# Engineering an antibody Fv against a DUF1653 protein

The target is a DUF1653 domain-containing protein from Fusobacteriaceae, or possibly one domain of it.

Target sequence: MKNLWRNKKNGKLYEVLSTAINATNKDDGVIMVLYTIDNRLFVREYNEFLVKFERSEFSSDIVEKLKSEI

Starting Fv, numbered sequentially along each chain: VH: QVQLVQSGAEVKKPGASVKVSCKASGYTSTNQLLNWVRQAPGQGLEWIGWISMGYDAYKYNEKFKGRVTMTRDTSISTAYMELSRLRSDDTAVYYCATWENKKRSYKYYWGQGTLVTVSS VL: DIQMTQSPSSLSASVGDRVTITCKASQNIEFFLAWFQQKPGKAPKALIYSIPLLQSGVPSRFSGSGSGTDFTLTISSLQPEDFATYYCQQDEFGPWTFGQGTKLEIK

Backbone model:
Amino acid sequence: MKNLWRNKKNGKLYEVLSTAINATNKDDGVIMVLYTIDNRLFVREYNEFLVKFERSEFSSDIVEKLKSEI
Amino acid sequence: QVQLVQSGAEVKKPGASVKVSCKASGYTSTNQLLNWVRQAPGQGLEWIGWISMGYDAYKYNEKFKGRVTMTRDTSISTAYMELSRLRSDDTAVYYCATWENKKRSYKYYWGQGTLVTVSS
Amino acid sequence: DIQMTQSPSSLSASVGDRVTITCKASQNIEFFLAWFQQKPGKAPKALIYSIPLLQSGVPSRFSGSGSGTDFTLTISSLQPEDFATYYCQQDEFGPWTFGQGTKLEIK
Repeated sequence: MKNLWRNKKNGKLYEVLSTAINATNKDDGVIMVLYTIDNRLFVREYNEFLVKFERSEFSSDIVEKLKSEI
Repeated sequence: QVQLVQSGAEVKKPGASVKVSCKASGYTSTNQLLNWVRQAPGQGLEWIGWISMGYDAYKYNEKFKGRVTMTRDTSISTAYMELSRLRSDDTAVYYCATWENKKRSYKYYWGQGTLVTVSS
Repeated sequence: DIQMTQSPSSLSASVGDRVTITCKASQNIEFFLAWFQQKPGKAPKALIYSIPLLQSGVPSRFSGSGSGTDFTLTISSLQPEDFATYYCQQDEFGPWTFGQGTKLEIK
């Protein structure tokens, strides 16, 4: 569904899993992005995610499909 | 509360450039993105791109790459959209707009619009 | 690019009618969809962001439903002030793209 996203600073590709709603008292209701690399989960505010990441031409589905083809 | 105030109407000849300003007040986050959207007379809405007010970051609609430049002046909380090599079909009302990711409100704020007329 | 297709392009209805406007995305956008109302000479006004969040100050007769690719805006009892053009807009992690608009005319 969603493409892999490249962190502009380190060049690594992350998968966006979902969005979530921050339930902390300070930021209650703020939409967050949940993303992963190497089975480690990260959370970042939605607009900040868009600033620091760019969509790549690769998606997890496309990468998996390419790996299964010979 | 966020308030967006844009510069006044402009009349330009084909081949010229136009620079529209959008002064923002009431921002509470450096993460906010200022979007630019245009609407030709009698037509729908077309996204041009966004610029971050807090970071040196932007994204342009591919249609406008090579002709659009977005900049900002943080000292006066103002963003700019410059469109070059103007054609008659660039005649439109140009809007700045932002979406606020805050406290379950998720409000949109729009500037009043800037009419840019391109005619010979 | 995600394409947003609205239908109908125009619609006539009477005060008190139930009105439904549809929006179809060219790919799955989950629920990252907003509805806007625009009156002549005015900037668009947000009605609904991410189903089912009604924007503050928007009357409860407006509601949104759907997910994935098919979305609807419903006005349960049309009022005279609802004469406007309505746009859907997708907001899935990137460029805003808008439907072509639906012009709602009051009989």

All structures and binding changes described here are computed predictions, not laboratory measurements.

## The heavy-chain loops and light-chain CDR3

The first mutant changes heavy-chain Asn31 to Tyr, heavy-chain Arg104 to Gly and light-chain Glu92 to Asp. On the target, Asn31 hydrogen-bonds to Glu45 and Glu48, Arg104 pairs with Asp28, and the backbone of Glu92 bonds to Arg55. The combination is predicted to be advantageous and becomes the working design. Tyr31 lies along the target's helix at Asn47, Glu48, Val51 and Lys52, hydrogen-bonding to the lysine, while heavy-chain Lys103 takes over the salt bridge. The ring's broader coverage probably helps, although no edit is tested alone.

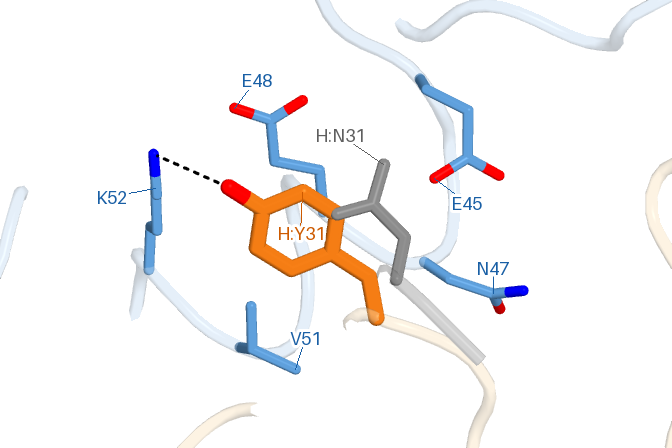
Heavy-chain Asn31 to Tyr near target Glu45, Asn47, Glu48, Val51 and Lys52, with the old side chain gray, the new one orange and the target's residues blue. Throughout, dashed lines are the polar contacts of just the one model drawn; some don't hold up in repeat predictions, and the text doesn't count them.

Next come heavy-chain Asn101 to Ile, heavy-chain Tyr106 to Thr and light-chain Asp91 to Val. Asn101 hydrogen-bonds to target Glu45 and the Ile31 backbone, Tyr106 to the Gly29 backbone, and Asp91 to Tyr46. The mutant is predicted to be severely damaging, and no reliable binding arrangement emerges. Ile and Val have no polar side-chain atoms and Thr has little reach, so lost hydrogen bonds are a likely cause.

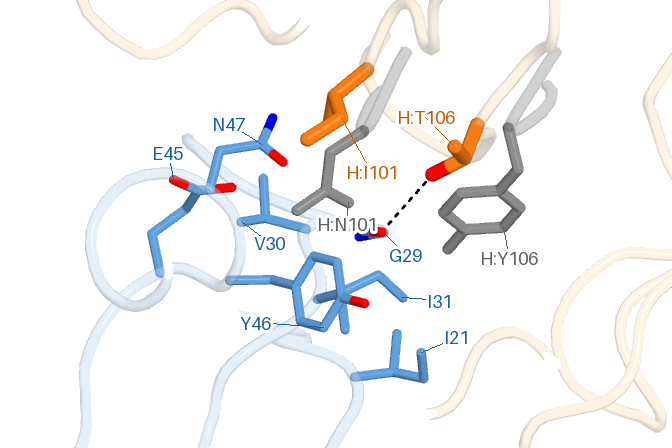
Heavy-chain Asn101 to Ile and Tyr106 to Thr beside target Gly29, Ile31 and Glu45.

Heavy-chain Trp50 to Phe is combined with light-chain Asp92 to Glu and Phe93 to Trp. Trp50 rests on target Leu50 and Val51, Asp92 bonds to Arg55, and Phe93 fills a hydrophobic patch including Trp5, Val16, Tyr46, Phe49 and Leu50. This mutant comes out behind in the prediction. Phe50 only grazes Leu50, Glu92 loses Arg55, and Trp93 no longer packs against Tyr46, Phe49 or Leu50. Looser packing around the helix may be responsible.

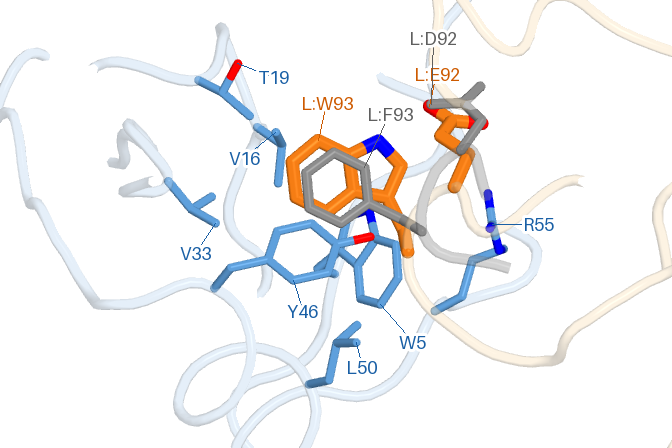
Light-chain Phe93 to Trp and Asp92 to Glu near target Trp5, Tyr46, Leu50 and Arg55.

Light-chain Phe93, in that same patch, now goes to Leu, alongside heavy-chain Ser52 to Ala and Met53 to Leu. Ser52 brushes target Val51, and Met53 has no lasting contact. The edits are predicted to stabilize the complex and are carried forward. Leu93 covers less surface but holds target Trp5, Val33, Tyr46 and Leu50, and its backbone bonds to Tyr46 and Arg55. The other two positions gain no contacts, so the benefit has no obvious source.

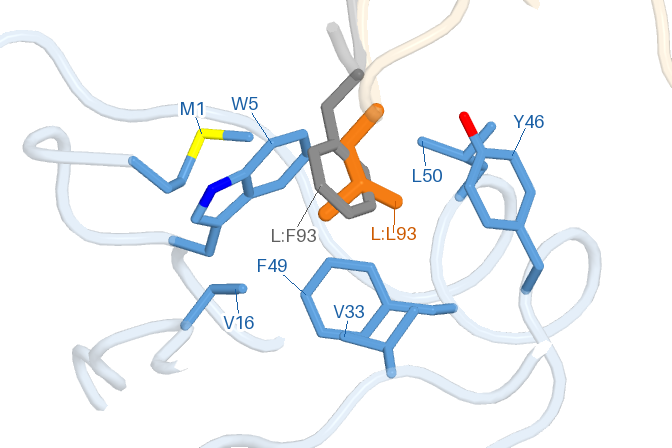
Light-chain Phe93 to Leu among target Trp5, Val33, Tyr46 and Leu50.

Heavy-chain Leu33 to Tyr, heavy-chain Trp50 to Ile and light-chain Leu93 to Tyr alter residues that all touch target Leu50. The mutant falls far behind in the prediction. The Fv docks differently, with Tyr33 and Ile50 against target Glu57 and Phe58, and Tyr93 against Met1 and Lys2. Reshaping so much of the hydrophobic center probably spoils the original fit.

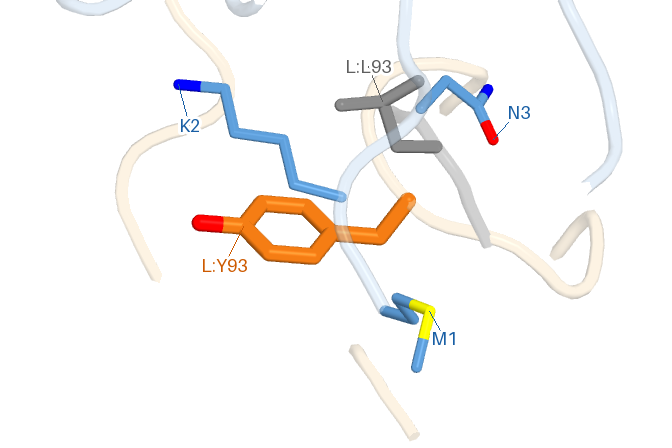
Light-chain Leu93 to Tyr near target Met1, Lys2 and Asn3, with the old binder laid onto the new pose.

The next mutant carries heavy-chain Tyr55 to Lys, heavy-chain Lys103 to Pro and light-chain Pro95 to Val. Tyr55 touches target Val51 and Lys52, Lys103 now contacts Asn25 and Asp27, and Pro95 has no steady partner. It comes out ahead in the prediction and becomes the working design. Lys55 keeps Val51, Pro103 packs against target Asp27 and Val30, and light-chain Asp92 gains a salt bridge to Arg55. Heavy-chain Trp99 also adds a backbone hydrogen bond to target Asn47. These small adjustments may add up to a better fit.

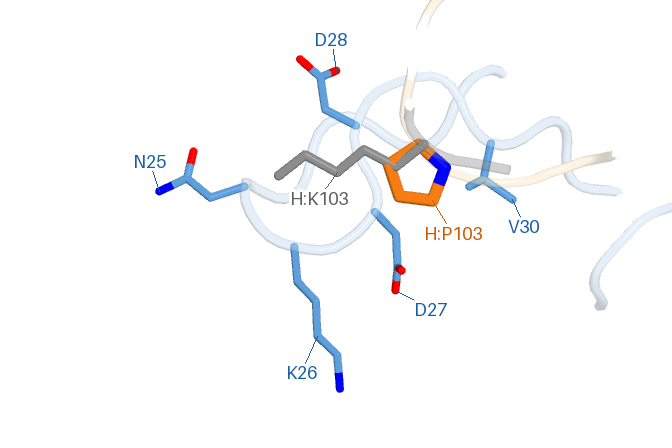
Heavy-chain Lys103 to Pro beside target Asn25, Asp27 and Val30.

## Around target Tyr46 and Arg55

Light-chain Phe31 to Leu and Asp92 to Tyr replace residues that meet target Thr19 and Arg55, respectively. The pair is predicted to destabilize the complex. Leu31 loses contact, Tyr92 makes only glancing ones, and neighboring Asp91 lets go of target Tyr46. A neutral ring cannot pair with arginine as a carboxylate does, which may account for part of the loss.

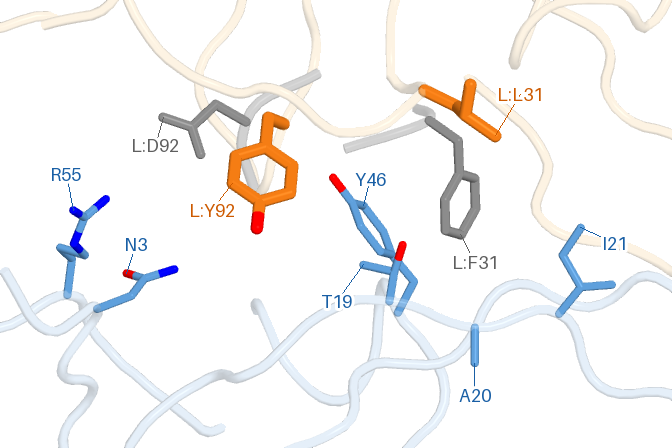
Light-chain Asp92 to Tyr and Phe31 to Leu near target Thr19, Tyr46 and Arg55.

Heavy-chain Trp50 to Phe returns, now with heavy-chain Ala52 to Thr and light-chain Gly94 to Ser. Trp50 covers target Leu50, Ala52 skims Val51, and the Gly94 backbone bonds to Tyr46. A strongly damaging effect is predicted. Ser94 retains its bond, but Phe50 loses Leu50 and heavy-chain Tyr31 loses its hydrogen bond to target Lys52. The smaller ring seems too short, and replacing glycine may also strain the light-chain loop.

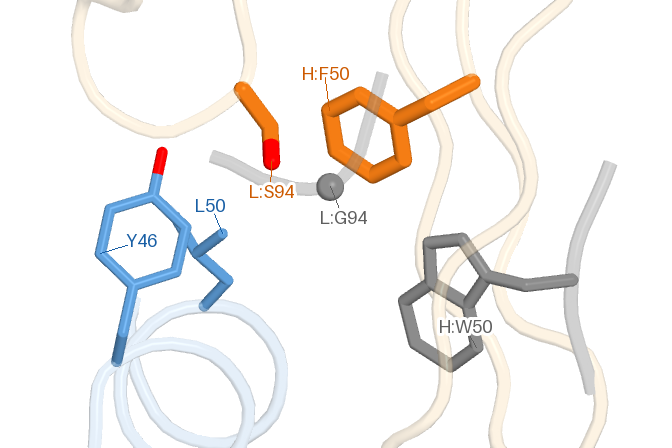
Light-chain Gly94 to Ser and heavy-chain Trp50 to Phe near target Tyr46 and Leu50.

Heavy-chain Ala57 to Leu and Pro103 to Val accompany light-chain Phe31 to Leu. On the target, Ala57 touches Val51, Pro103 touches Asp27 and Val30, and Phe31 touches Thr19. The prediction puts this mutant far behind. Val103 loses Val30 and light-chain Gly94 loses its bond to target Tyr46, but most contacts survive, leaving the size of the drop unexplained.

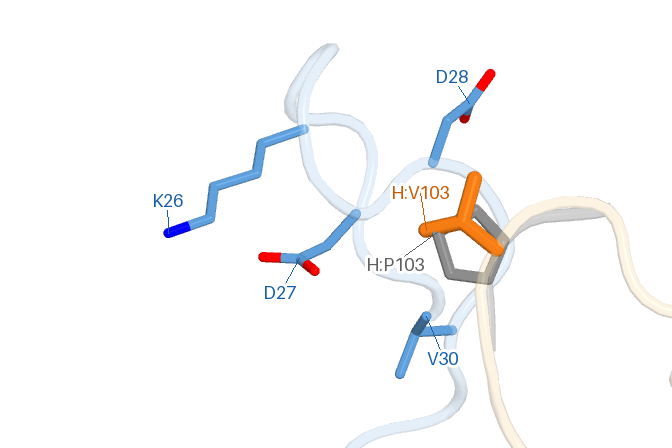
Heavy-chain Pro103 to Val beside target Asp27 and Val30.

## Heavy-chain CDR3 and the Trp5 patch

Heavy-chain Asn101 to Arg and Pro103 to His are paired with light-chain Leu93 to Trp. Asn101 bonds to target Ile31 and Glu45, Pro103 meets Asp27 and Val30, and Leu93 now packs against Trp5, Val16 and Tyr46. The set is predicted to be damaging. The Fv shifts, Arg101 turns to target Asp27, and His103 loses contact. Trp93 covers more of the patch, but apparently neither this nor the new salt bridge repays the loss of Asn101's bonds.

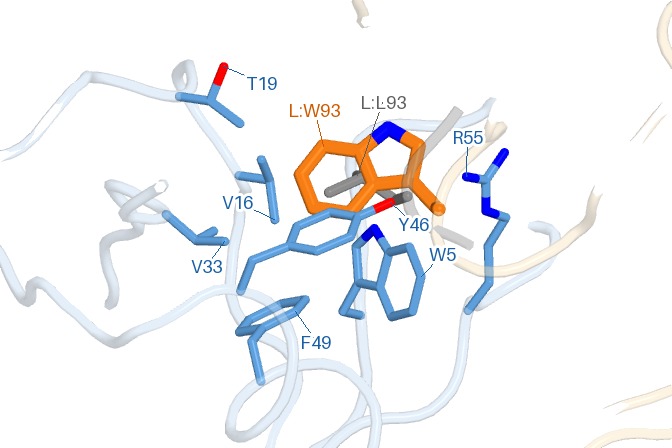
Light-chain Leu93 to Trp among target Trp5, Val16, Tyr46 and Phe49.

Heavy-chain Tyr31 to His and Trp99 to Phe shrink rings that contact the target's helix, with Trp99 also touching target Ile31. Both are tolerated in the prediction, and the working design stays. His31 gives up target Lys52 and Phe99 gives up Tyr46, but the other contacts hold. Smaller rings appear sufficient here.

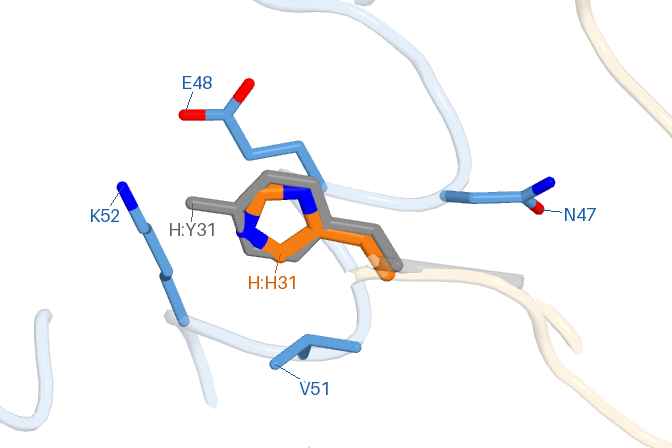
Heavy-chain Tyr31 to His near target Asn47, Glu48, Val51 and Lys52.

Heavy-chain Gln32, which grazes target Asn47, goes to Leu. With it come heavy-chain Pro103 to Lys, beside target Asp27, and light-chain Leu93 to Phe, in the Trp5 patch. The prediction is essentially unchanged, and the edits are not adopted. Leu32 makes no lasting contact, Lys103 regains the target's Asn25 backbone, and Phe93 spreads wider. This suggests that neither Pro103 nor Leu93 alone explains the earlier gains.

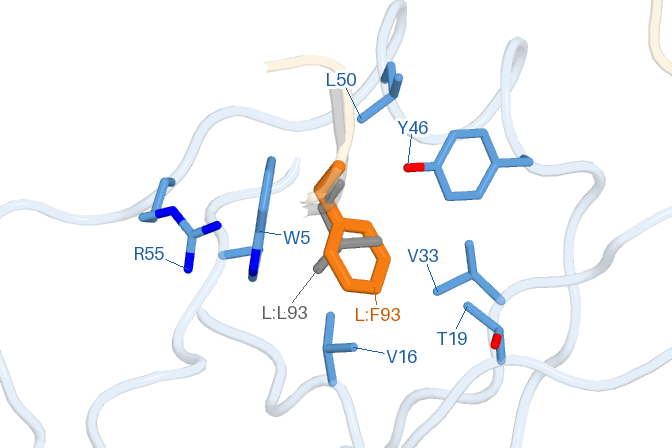
Light-chain Leu93 to Phe among target Trp5, Val16, Val33, Tyr46 and Leu50.

Heavy-chain Ala57 to Phe joins light-chain Asp92 to Thr and Leu93 to Ile, at positions touching target Val51, Arg55 and the Trp5 patch. These edits are predicted to destabilize the complex greatly. Phe57 reaches target Lys8, Thr92 cannot keep the salt bridge, and Ile93 stops packing against Tyr46. Branching close to the backbone may suit this loop poorly, and position 57 may lack room for a ring.

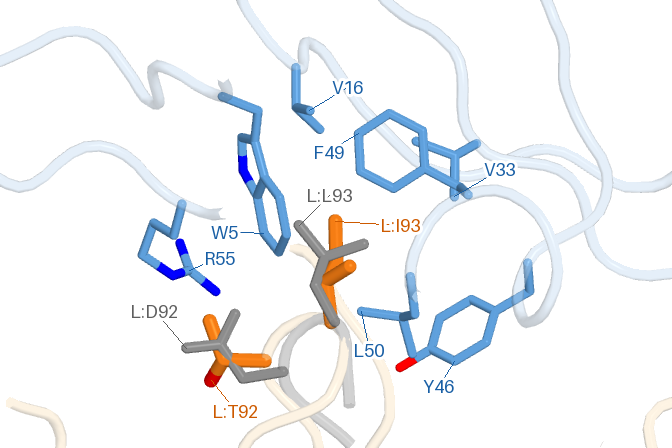
Light-chain Leu93 to Ile and Asp92 to Thr near target Trp5, Tyr46 and Arg55.

## The target's helix and strands

Heavy-chain Tyr31 to His, on the helix, is tried with light-chain Glu30 to Pro and Leu53 to Phe. Glu30 lightly touches target Leu17 and Ser18, and Leu53 brushes Ile21. The mutant is predicted to be tolerated, without displacing the working design. His31 again loses target Lys52, Pro30 makes no contact, and Phe53 packs against Ile21. These contacts seem minor, or else offset one another.

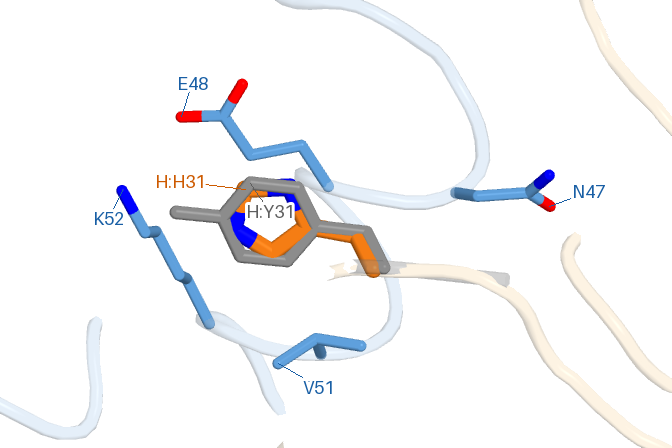
Heavy-chain Tyr31 to His against target Asn47, Glu48, Val51 and Lys52.

Heavy-chain Asn101 to Ser and Lys102 to Met change the hydrogen-bonding partner of target Ile31 and Glu45 and a neighbor that skims Val30. They come out behind in the prediction. Ser101 makes neither bond, and Met102 has no steady contact. Serine is polar, but probably too short to replace an amide that bridges both partners.

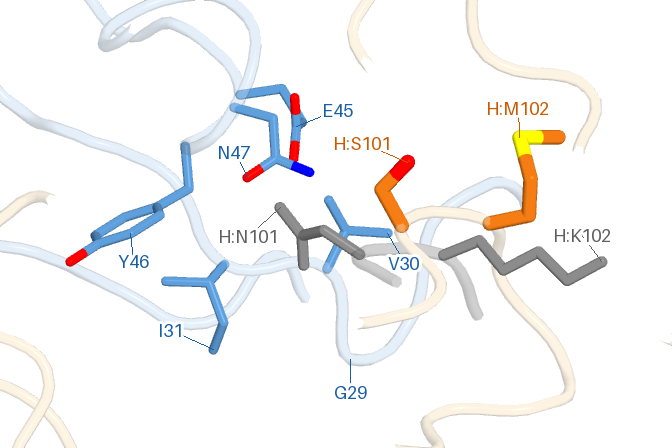
Heavy-chain Asn101 to Ser and Lys102 to Met near target Val30, Ile31 and Glu45.

Heavy-chain Tyr31 to Leu, heavy-chain Leu33 to Ser and light-chain Gly94 to Thr all face the helix, where the old residues together contact target Tyr46, Asn47, Glu48, Leu50, Val51 and Lys52. The predicted damage is severe, with no dependable docking found. Losing a ring, a hydrophobic side chain and a flexible glycine together probably undoes the fit.

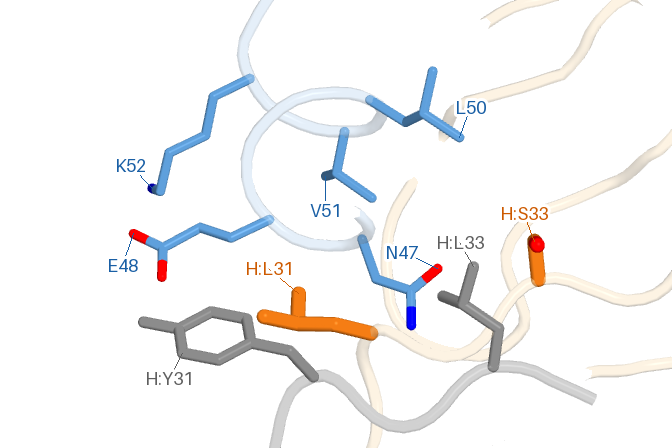
Heavy-chain Tyr31 to Leu and Leu33 to Ser near target Asn47, Leu50, Val51 and Lys52.

Heavy-chain Pro103 to Lys and light-chain Leu93 to Phe are revisited with light-chain Asp92 to Glu, at positions touching target Asp27, the Trp5 patch and Arg55. The mutant comes out level in the prediction and is not kept. Lys103 bonds to the target's Asn25 backbone, Phe93 fills the patch, and Glu92 preserves the salt bridge. Either acid can apparently serve in this setting.

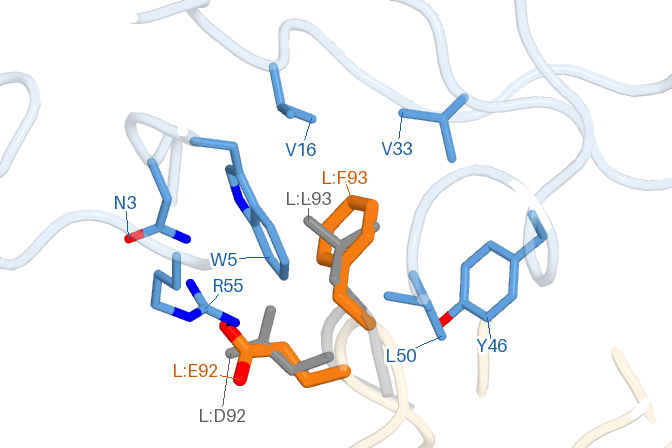
Light-chain Leu93 to Phe and Asp92 to Glu near target Trp5, Tyr46 and Arg55.

Light-chain Phe32 to Leu and Leu53 to Asn replace a ring packed against target Ile31 and Tyr46 and a residue grazing Ile21. The pair is predicted to be advantageous and is adopted. Leu32 keeps both partners, while Asn53 has no steady contact. Light-chain Glu30 now hydrogen-bonds to the side chain and backbone of target Thr19, and light-chain Phe31 reaches target Ala20. The smaller Leu32 may let the loop settle against this strand.

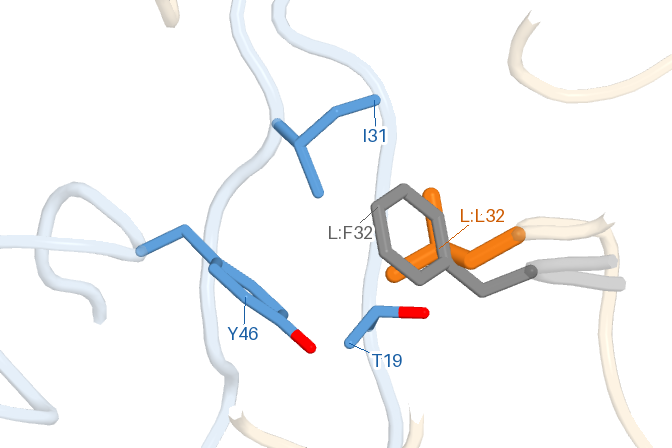
Light-chain Phe32 to Leu near target Thr19, Ile31 and Tyr46.

## What the target wants from a binder

That last mutant is the best overall, far ahead of the start in the prediction and with a confidently modelled interface.

Final Fv: VH: QVQLVQSGAEVKKPGASVKVSCKASGYTSTYQLLNWVRQAPGQGLEWIGWIALGKDAYKYNEKFKGRVTMTRDTSISTAYMELSRLRSDDTAVYYCATWENKPGSYKYYWGQGTLVTVSS VL: DIQMTQSPSSLSASVGDRVTITCKASQNIEFLLAWFQQKPGKAPKALIYSIPNLQSGVPSRFSGSGSGTDFTLTISSLQPEDFATYYCQQDDLGVWTFGQGTKLEIK

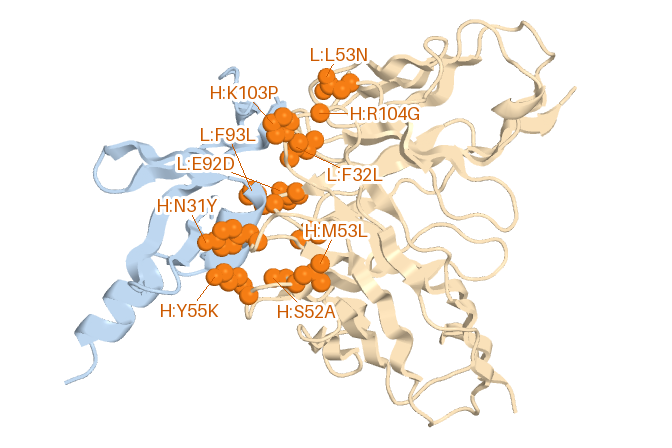
The final complex, with the target pale blue, the binder pale orange and side chains that differ from the start as orange spheres.

Because edits came in groups, single-position preferences are inferences. Along the target's Asn47 to Lys52 helix, the predictions favor Tyr or His at heavy-chain 31, Leu at 33, Trp at 50 and a small residue at 57. Heavy-chain 99 accepts Trp or Phe against target Ile31, while heavy-chain Asn101 supplies the amide that links Ile31 and Glu45. Pro or Lys suits heavy-chain 103.

In the light chain, the predictions favor Asp91 and Gly94 at target Tyr46, an acid at 92 for Arg55, and Leu or Phe at 93 for the Trp5 patch. Phe31 and Leu32 suit the neighboring strands.

They disfavor replacing heavy-chain Asn101 or Trp50, enlarging heavy-chain Ala57, removing the charge at light-chain 92, placing Trp, Tyr or Ile at light-chain 93, and adding a side chain at light-chain 94. Covering more of the target is not enough by itself to improve predicted binding.